# Substitutions in a minibinder against a Mesorhizobium DUF982 domain-containing protein

Target, the DUF982 domain-containing protein from Mesorhizobium: MTLARCRKVARPTGAHHGPSNLHPSSARLPPTHWFSPPVPVSGEQTGMTHMVNTVEAASEHLLQWTKRGPKWNQAVRACMAALADQATPQEVRRCFRLAAMEEGKLVGAAEKA

Starting minibinder: KKMKKAELEKKLKQILKKLEKALKKSPRPAAKYFRKQIEELKRRAREILRGEEDEEEIFLLFQLAAKLIIKKIKKA

Backbone model:
């Protein structure tokens, strides 16, 4: 058996939102606010792609960016709200993806032009 | 909308006070790690107060960085 104990009842009633209903994060570290699918962002190194899937990681990227336009502003505010549990990680994903596009770091989006 | 310098200073001090309070509650080994991060934020706060440019954008950066550190402290 892979679990030492069952802390939370693992019987979801509706299955609309499925995260954490069977296996709460068994983290020795605090759980992160994660989202899926990850947002592919180019790094500063040539050929490096970062697959961003947490509010924390998205925040770290936003702190480094320089254009700081309206999408960046929206993404920063979304991250702050999510860290305060007042917005969902999926809202952060949406805003962060737009901010990455604005900064010119979103992998894949520009190739469709 | 531009924030007055006195209001900005008050908000920066308030956030730094929350950071110090959270650090005080942290176990000693973790406190040393977070102390370095908080000292960097104090340095950035001084730069913000000296800044003559887009204070709102730089303040947003400070707020986000501070929230990340506080979350890490509380979960450590």

Every structure and every effect on binding below was computed, not measured.

## Trial 1: aspartate in place of Glu57, tyrosine in place of Leu64

On the binder's third helix, Glu57 lay against target Trp72, while Leu64 nestled among target Ser59, Leu63, Val76 and Met80. The pair of substitutions was predicted to be very harmful, and the starting design remained the incumbent. The variant could not be placed reliably on the target. Tyrosine may have been too large for the leucine's mostly hydrophobic pocket, though the aspartate could also have contributed.

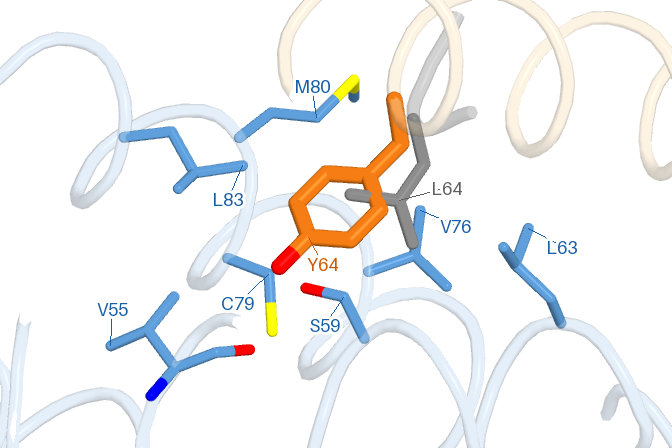
Tyrosine (orange) in place of Leu64 (gray), overlaid on the earlier pose, with target residues including Ser59, Leu63, Val76 and Met80 in blue. Each close-up shows one of several predicted models, with close polar atoms joined by dashes; the text follows the consensus of the predictions, so the two can differ.

## Trial 2: alanine in place of Leu61

Binder Leu61, also on the third helix, touched target Leu63 and Trp72. Trimming it was predicted to be helpful, and the variant became the incumbent. Ala61 kept only the contact with Trp72. A smaller side chain may have let the helix settle more comfortably beside that bulky ring.

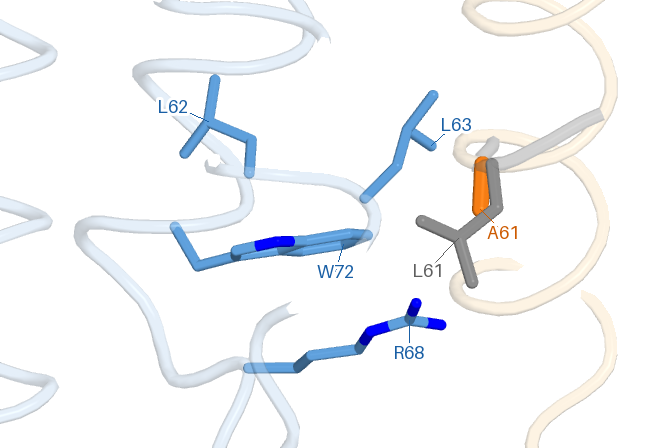
Alanine in place of Leu61, with target Leu62, Leu63, Arg68 and Trp72.

## Trial 3: valine in place of Leu68

Further along the helix, Leu68 rested on target Glu56 and Ser59. Valine was predicted to be harmless but no improvement, so the incumbent stood. It only grazed target Glu56, Ser59, Glu60 and Leu83, suggesting that close packing here was not essential.

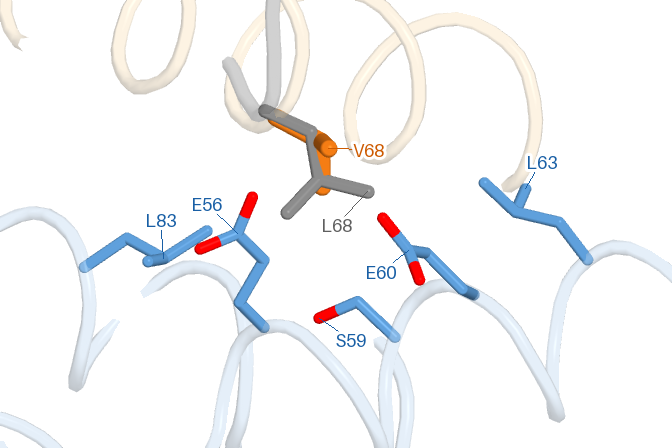
Valine in place of Leu68, with target Glu56, Ser59, Glu60, Leu63 and Leu83.

## Trial 4: tyrosine in place of Leu64, methionine in place of Lys67

Binder Leu64 sat between target Ser59, Leu63, Val76 and Met80, and Lys67, a helical turn away, leaned on the same methionine. In the prediction this combination was severely harmful, and it was dropped. No trustworthy binding arrangement emerged. Tyr64 was the feature shared with trial 1, which pointed to an overfilled pocket, although it was not tested alone.

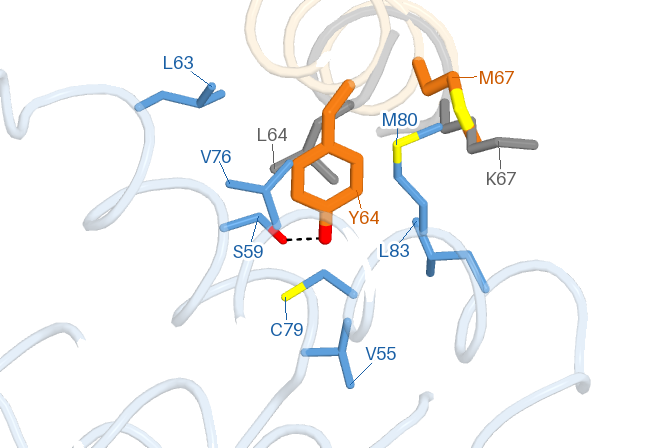
Tyrosine in place of Leu64 and methionine in place of Lys67, with target residues including Leu63, Val76, Met80 and Leu83.

## Trial 5: isoleucine in place of Lys67, arginine in place of Lys71

In the incumbent, Lys67 touched target Met80, while Lys71 hydrogen-bonded to target His33 and lay against Leu83. Together the substitutions were predicted to be helpful, and both were carried forward.

Ile67 reached both target Met80 and Leu83. Arg71 kept its contact with Leu83 and hydrogen-bonded to the backbone of target Pro31, while binder Leu68 lost touch with target Glu56. Isoleucine plausibly suited the hydrophobic patch better than lysine, and arginine is a good donor to backbone carbonyls, but their contributions could not be separated.

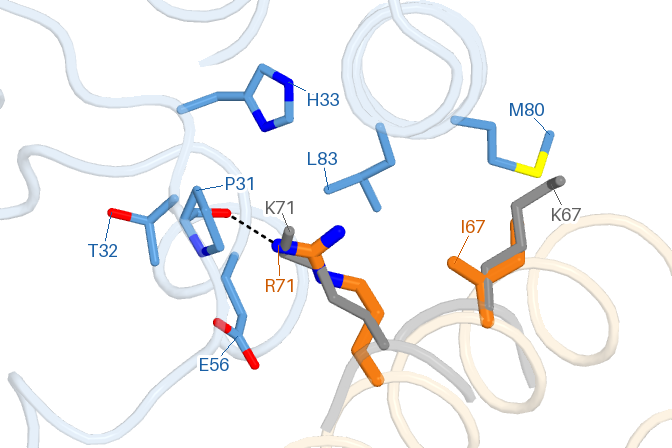
Isoleucine in place of Lys67 and arginine in place of Lys71, with target Pro31, His33, Glu56, Met80 and Leu83.

## Trial 6: tyrosine in place of Arg44, leucine in place of Ile69

Neither Arg44, on the binder's second helix, nor Ile69, on its third, had a consistent partner on the target. The change was predicted to be harmless, without benefit, and was not kept. The new side chains also made no lasting contact, which probably explained the indifference.

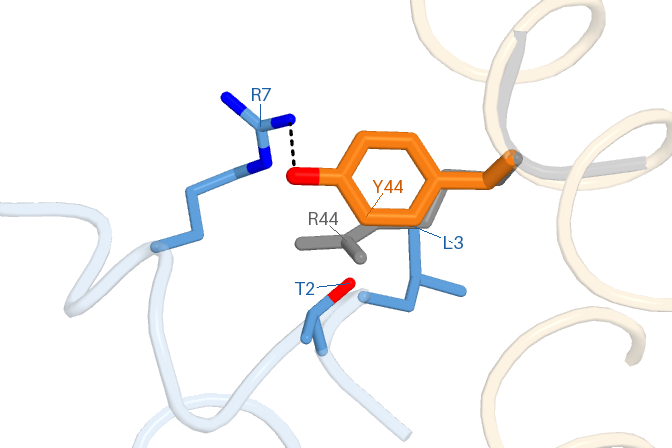
Tyrosine in place of Arg44, with the old binder overlaid on the new pose and target Thr2, Leu3 and Arg7.

## Trial 7: tyrosines in place of Glu56 and Glu57

Early in the third helix, binder Glu56 formed a salt bridge with target Arg77, and binder Glu57 lay on target Trp72. Replacing both was predicted to be harmful, so the incumbent stayed. Tyr56 merely brushed target Asn73 and Arg77, and Tyr57 sat against target Arg68 instead of Trp72. The rings apparently did not make up for the lost charge pair and tryptophan contact.

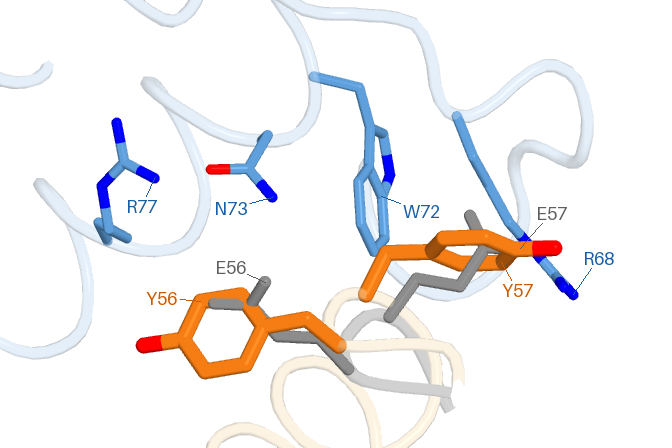
Tyrosines in place of binder Glu56 and Glu57, with target Arg68, Trp72, Asn73 and Arg77.

## Trial 8: tyrosine in place of Arg44, methionine in place of Ile58

Like binder Arg44, Ile58 on the third helix had no regular contact with the target. This pair was predicted to be helpful and gave the new incumbent. Tyr44 now hydrogen-bonded to target Arg68, while Met58 found no steady partner. The new bond was a tempting explanation, but the same tyrosine had brought neither bond nor gain in trial 6. Met58 may have acted indirectly, and the contacts did not settle the matter.

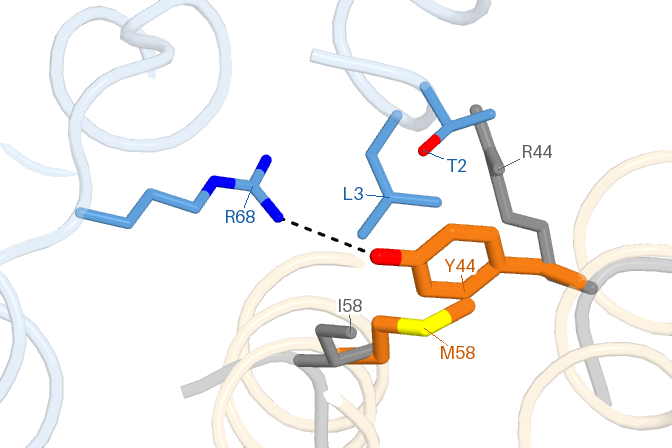
Tyrosine in place of Arg44 and methionine in place of Ile58, with the old binder overlaid on the new pose and target Thr2, Leu3 and Arg68.

## Trial 9: aspartate in place of Glu40

Glu40, on the binder's second helix, did not engage the target consistently. Shortening it made no real difference to predicted binding, and the incumbent was retained. Asp40 was equally uninvolved and preserved the charge, a likely reason it was tolerated. Elsewhere, binder Lys75 lost its contact with target Leu29 at no evident cost.

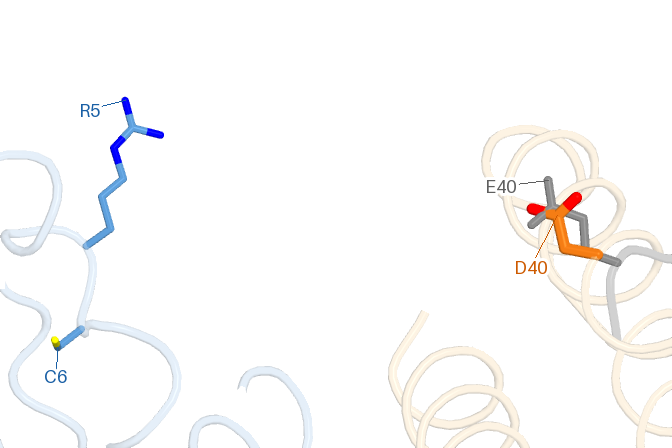
Aspartate in place of Glu40, with target Arg5 and Cys6.

## Trial 10: glutamate in place of Lys18

Lys18 sat on the binder's first helix without a stable target contact. The charge reversal came out as harmless in the prediction, but offered nothing and was left behind. Glu18 was probably too far from the target to matter, although binder Lys75 again parted from target Leu29.

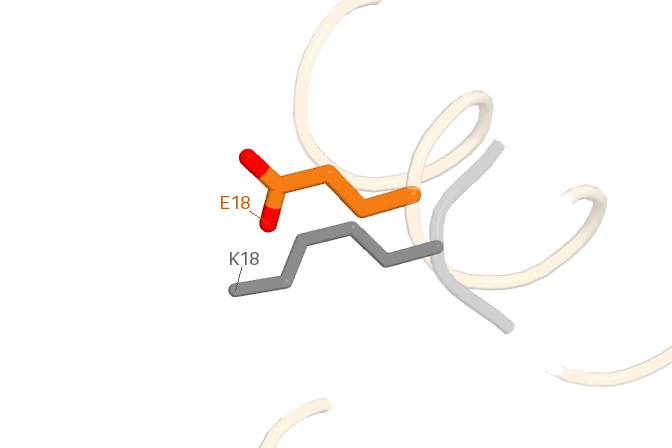
Glutamate in place of Lys18, with no target residue near enough to draw.

## Trial 11: alanine in place of Tyr33

Binder Tyr33, on the second helix, also lacked a regular target partner. Removing its ring was predicted to be neutral, leaving the incumbent in place. Ala33 stayed out of the interface, though the binder shifted and its Ala65 met target Leu3. That extra contact seemed to add little.

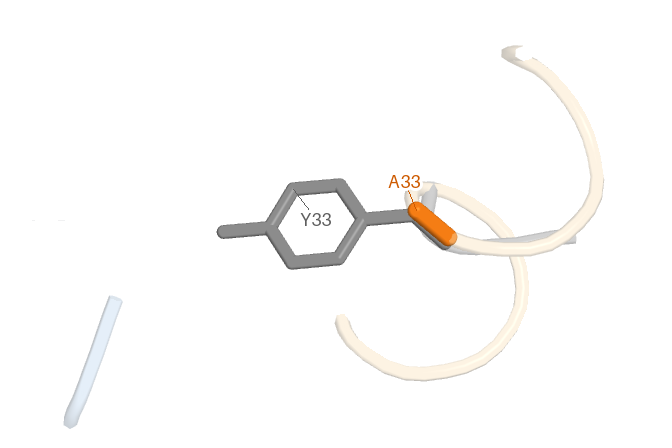
Alanine in place of Tyr33, with the old binder overlaid on the new pose and no target residue near enough to draw.

## Trial 12: leucine in place of Ile69, arginine in place of Lys72

On the third helix, Ile69 had no lasting target contact, whereas Lys72 formed a salt bridge with target Glu60. These conservative substitutions were predicted to be harmless, with no gain, and were not adopted. Leu69 remained unengaged and Arg72 only skimmed Glu60, so that salt bridge appeared dispensable.

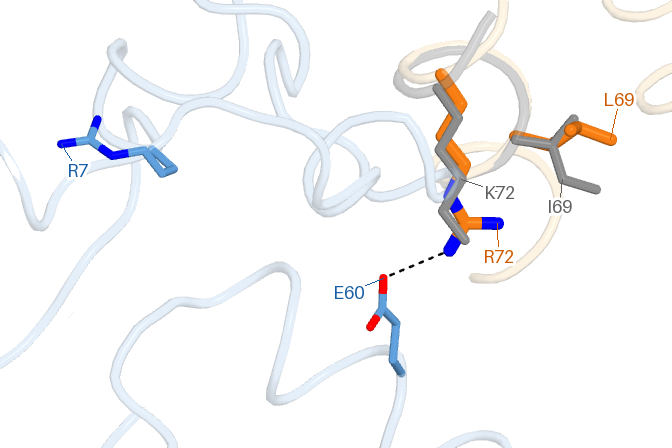
Leucine in place of Ile69 and arginine in place of Lys72, with target Arg7 and Glu60.

## Trial 13: serine in place of Ala65, alanine in place of Lys75

Binder Ala65 just reached target Leu63, and Lys75, near the end of the third helix, rested on Leu29 in a target loop. Predicted binding was essentially unchanged, and the incumbent held. Ser65 still grazed Leu63, and Ala75 lightly touched target Leu29 and Pro30. The binder also moved, breaking the hydrogen bond from its Tyr44 to target Arg68. These contacts seemed to bear little load.

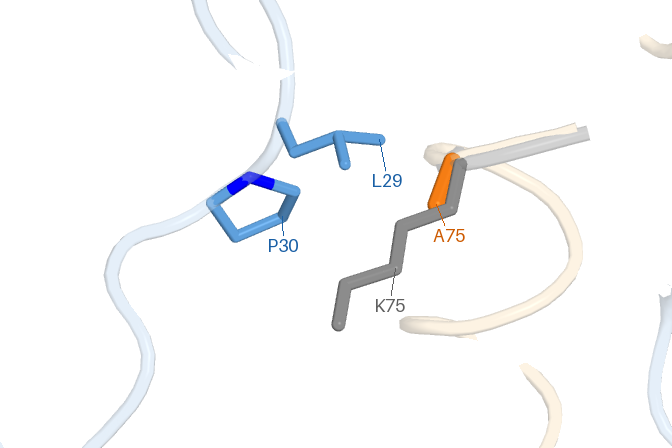
Alanine in place of Lys75, with the old binder overlaid on the new pose and target Leu29 and Pro30.

## Trial 14: glutamate in place of Ala61, arginine in place of Leu68

The incumbent's Ala61 touched target Trp72, and its Leu68 lay across target Ser59 and Glu60. Putting charges at both positions was predicted to be harmful, and the variant was discarded.

Binder Glu61 met target Leu63 and formed a salt bridge with target Arg68. The binder's new Arg68 lay along target Ser59 and Glu60, hydrogen-bonding to Ser59 and to the backbone of target Glu56. However, the binder shifted, and its Tyr44, Lys72 and Lys75 lost their respective target partners, Arg68, Glu60 and Leu29. The new polar bonds may not have repaid that displacement or the cost of stripping water from two charges.

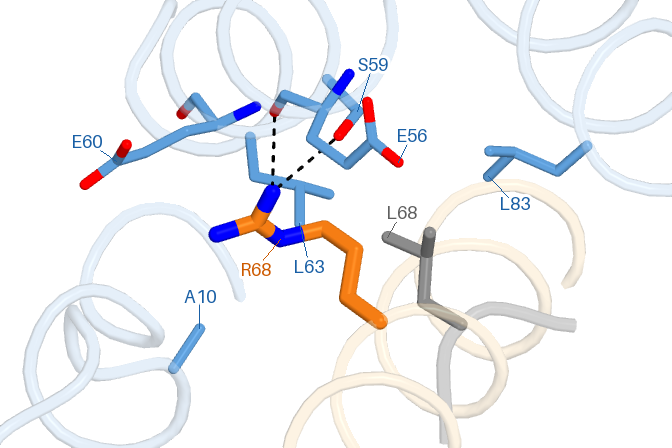
Arginine in place of Leu68, with target residues including Glu56, Ser59, Glu60 and Leu63.

## Trial 15: histidine in place of Ile67

Binder Ile67 spanned target Met80 and Leu83. Histidine was predicted to be harmful and was not retained. Of those two partners it kept only Met80, and in the shifted pose binder Arg71 gained a hydrogen bond to target His33 while binder Lys75 left target Leu29. The more polar ring probably covered the hydrophobic patch less well than isoleucine.

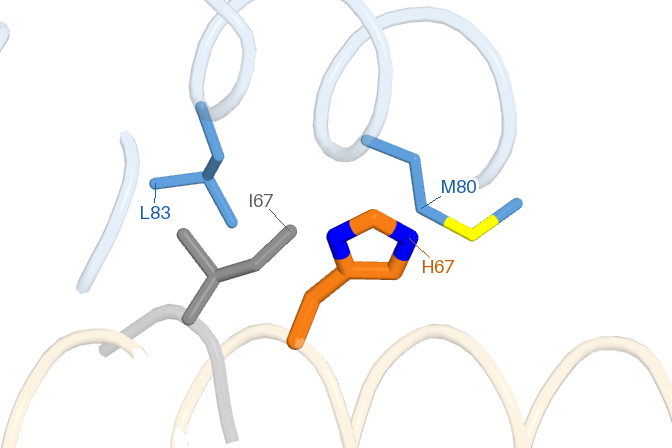
Histidine in place of Ile67, with target Met80 and Leu83.

## Trial 16: methionine in place of Tyr44

From the second helix, Tyr44 hydrogen-bonded to target Arg68. Its replacement was predicted to be harmless, though no better, so the incumbent remained. Met44 made no consistent contact, and binder Lys75 slipped off target Leu29. This suggested that the tyrosine's hydrogen bond was not needed to sustain the gain from trial 8.

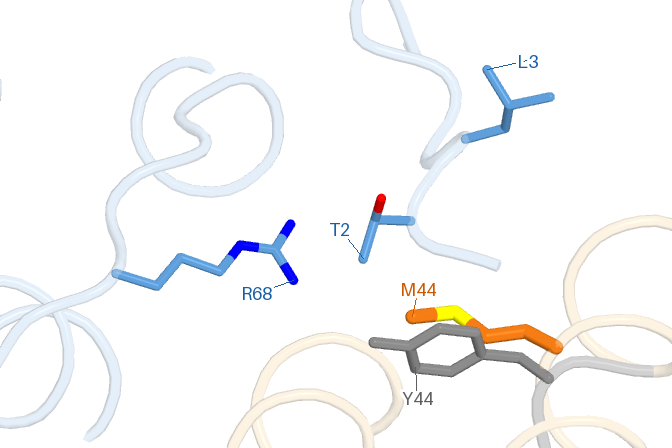
Methionine in place of Tyr44, with target Thr2, Leu3 and Arg68.

## The resulting design

The best design was the incumbent from trial 8: KKMKKAELEKKLKQILKKLEKALKKSPRPAAKYFRKQIEELKRYAREILRGEEDEEEMFLAFQLAAILIIRKIKKA

It carried Tyr44, Met58, Ala61, Ile67 and Arg71. Its interface was modelled with confidence, and the five substitutions together were predicted to be very helpful relative to the start.

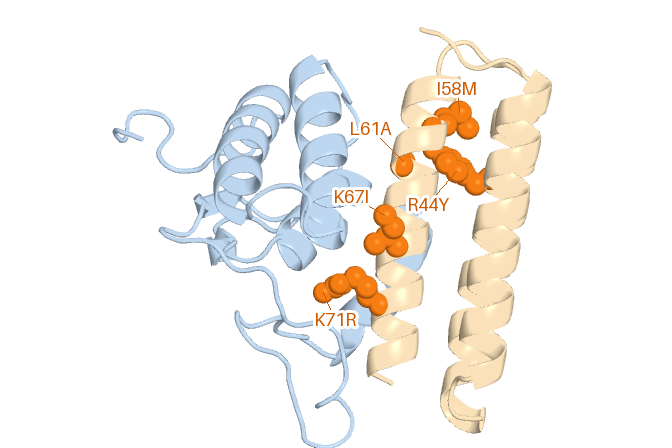
The final complex, with the target in pale blue, the binder in pale orange and side chains that differ from the start as orange spheres.

## What this target wanted from a binder

The predictions favored an interface carried by the binder's third helix, with aliphatic side chains at its center. Leu64 sat among target Ser59, Leu63, Val76 and Met80, and Ile67 covered target Met80 and Leu83. At binder position 61, beside target Trp72, a small alanine was preferred to leucine. Binder Leu60, never varied, lay on target Trp72 and Arg77, and position 68 accepted leucine or valine.

Charged residues flanked that center in the favored design. Binder Glu56 paired with target Arg77, and binder Glu57 lay on target Trp72. Toward the other end, Arg71 bonded to the target's Pro31 backbone, paired with target Glu56 and rested on target Leu83. None of these three was tested alone. Binder positions 18, 33, 40, 44, 65, 69, 72 and 75 tolerated the substitutions tried.

The predictions argued against histidine at binder position 67 and, from paired substitutions only, against tyrosine at 64, tyrosines at 56 and 57, and charges at 61 and 68. Overall, they favored well-fitted nonpolar side chains over extra polar bonds in the middle of the interface.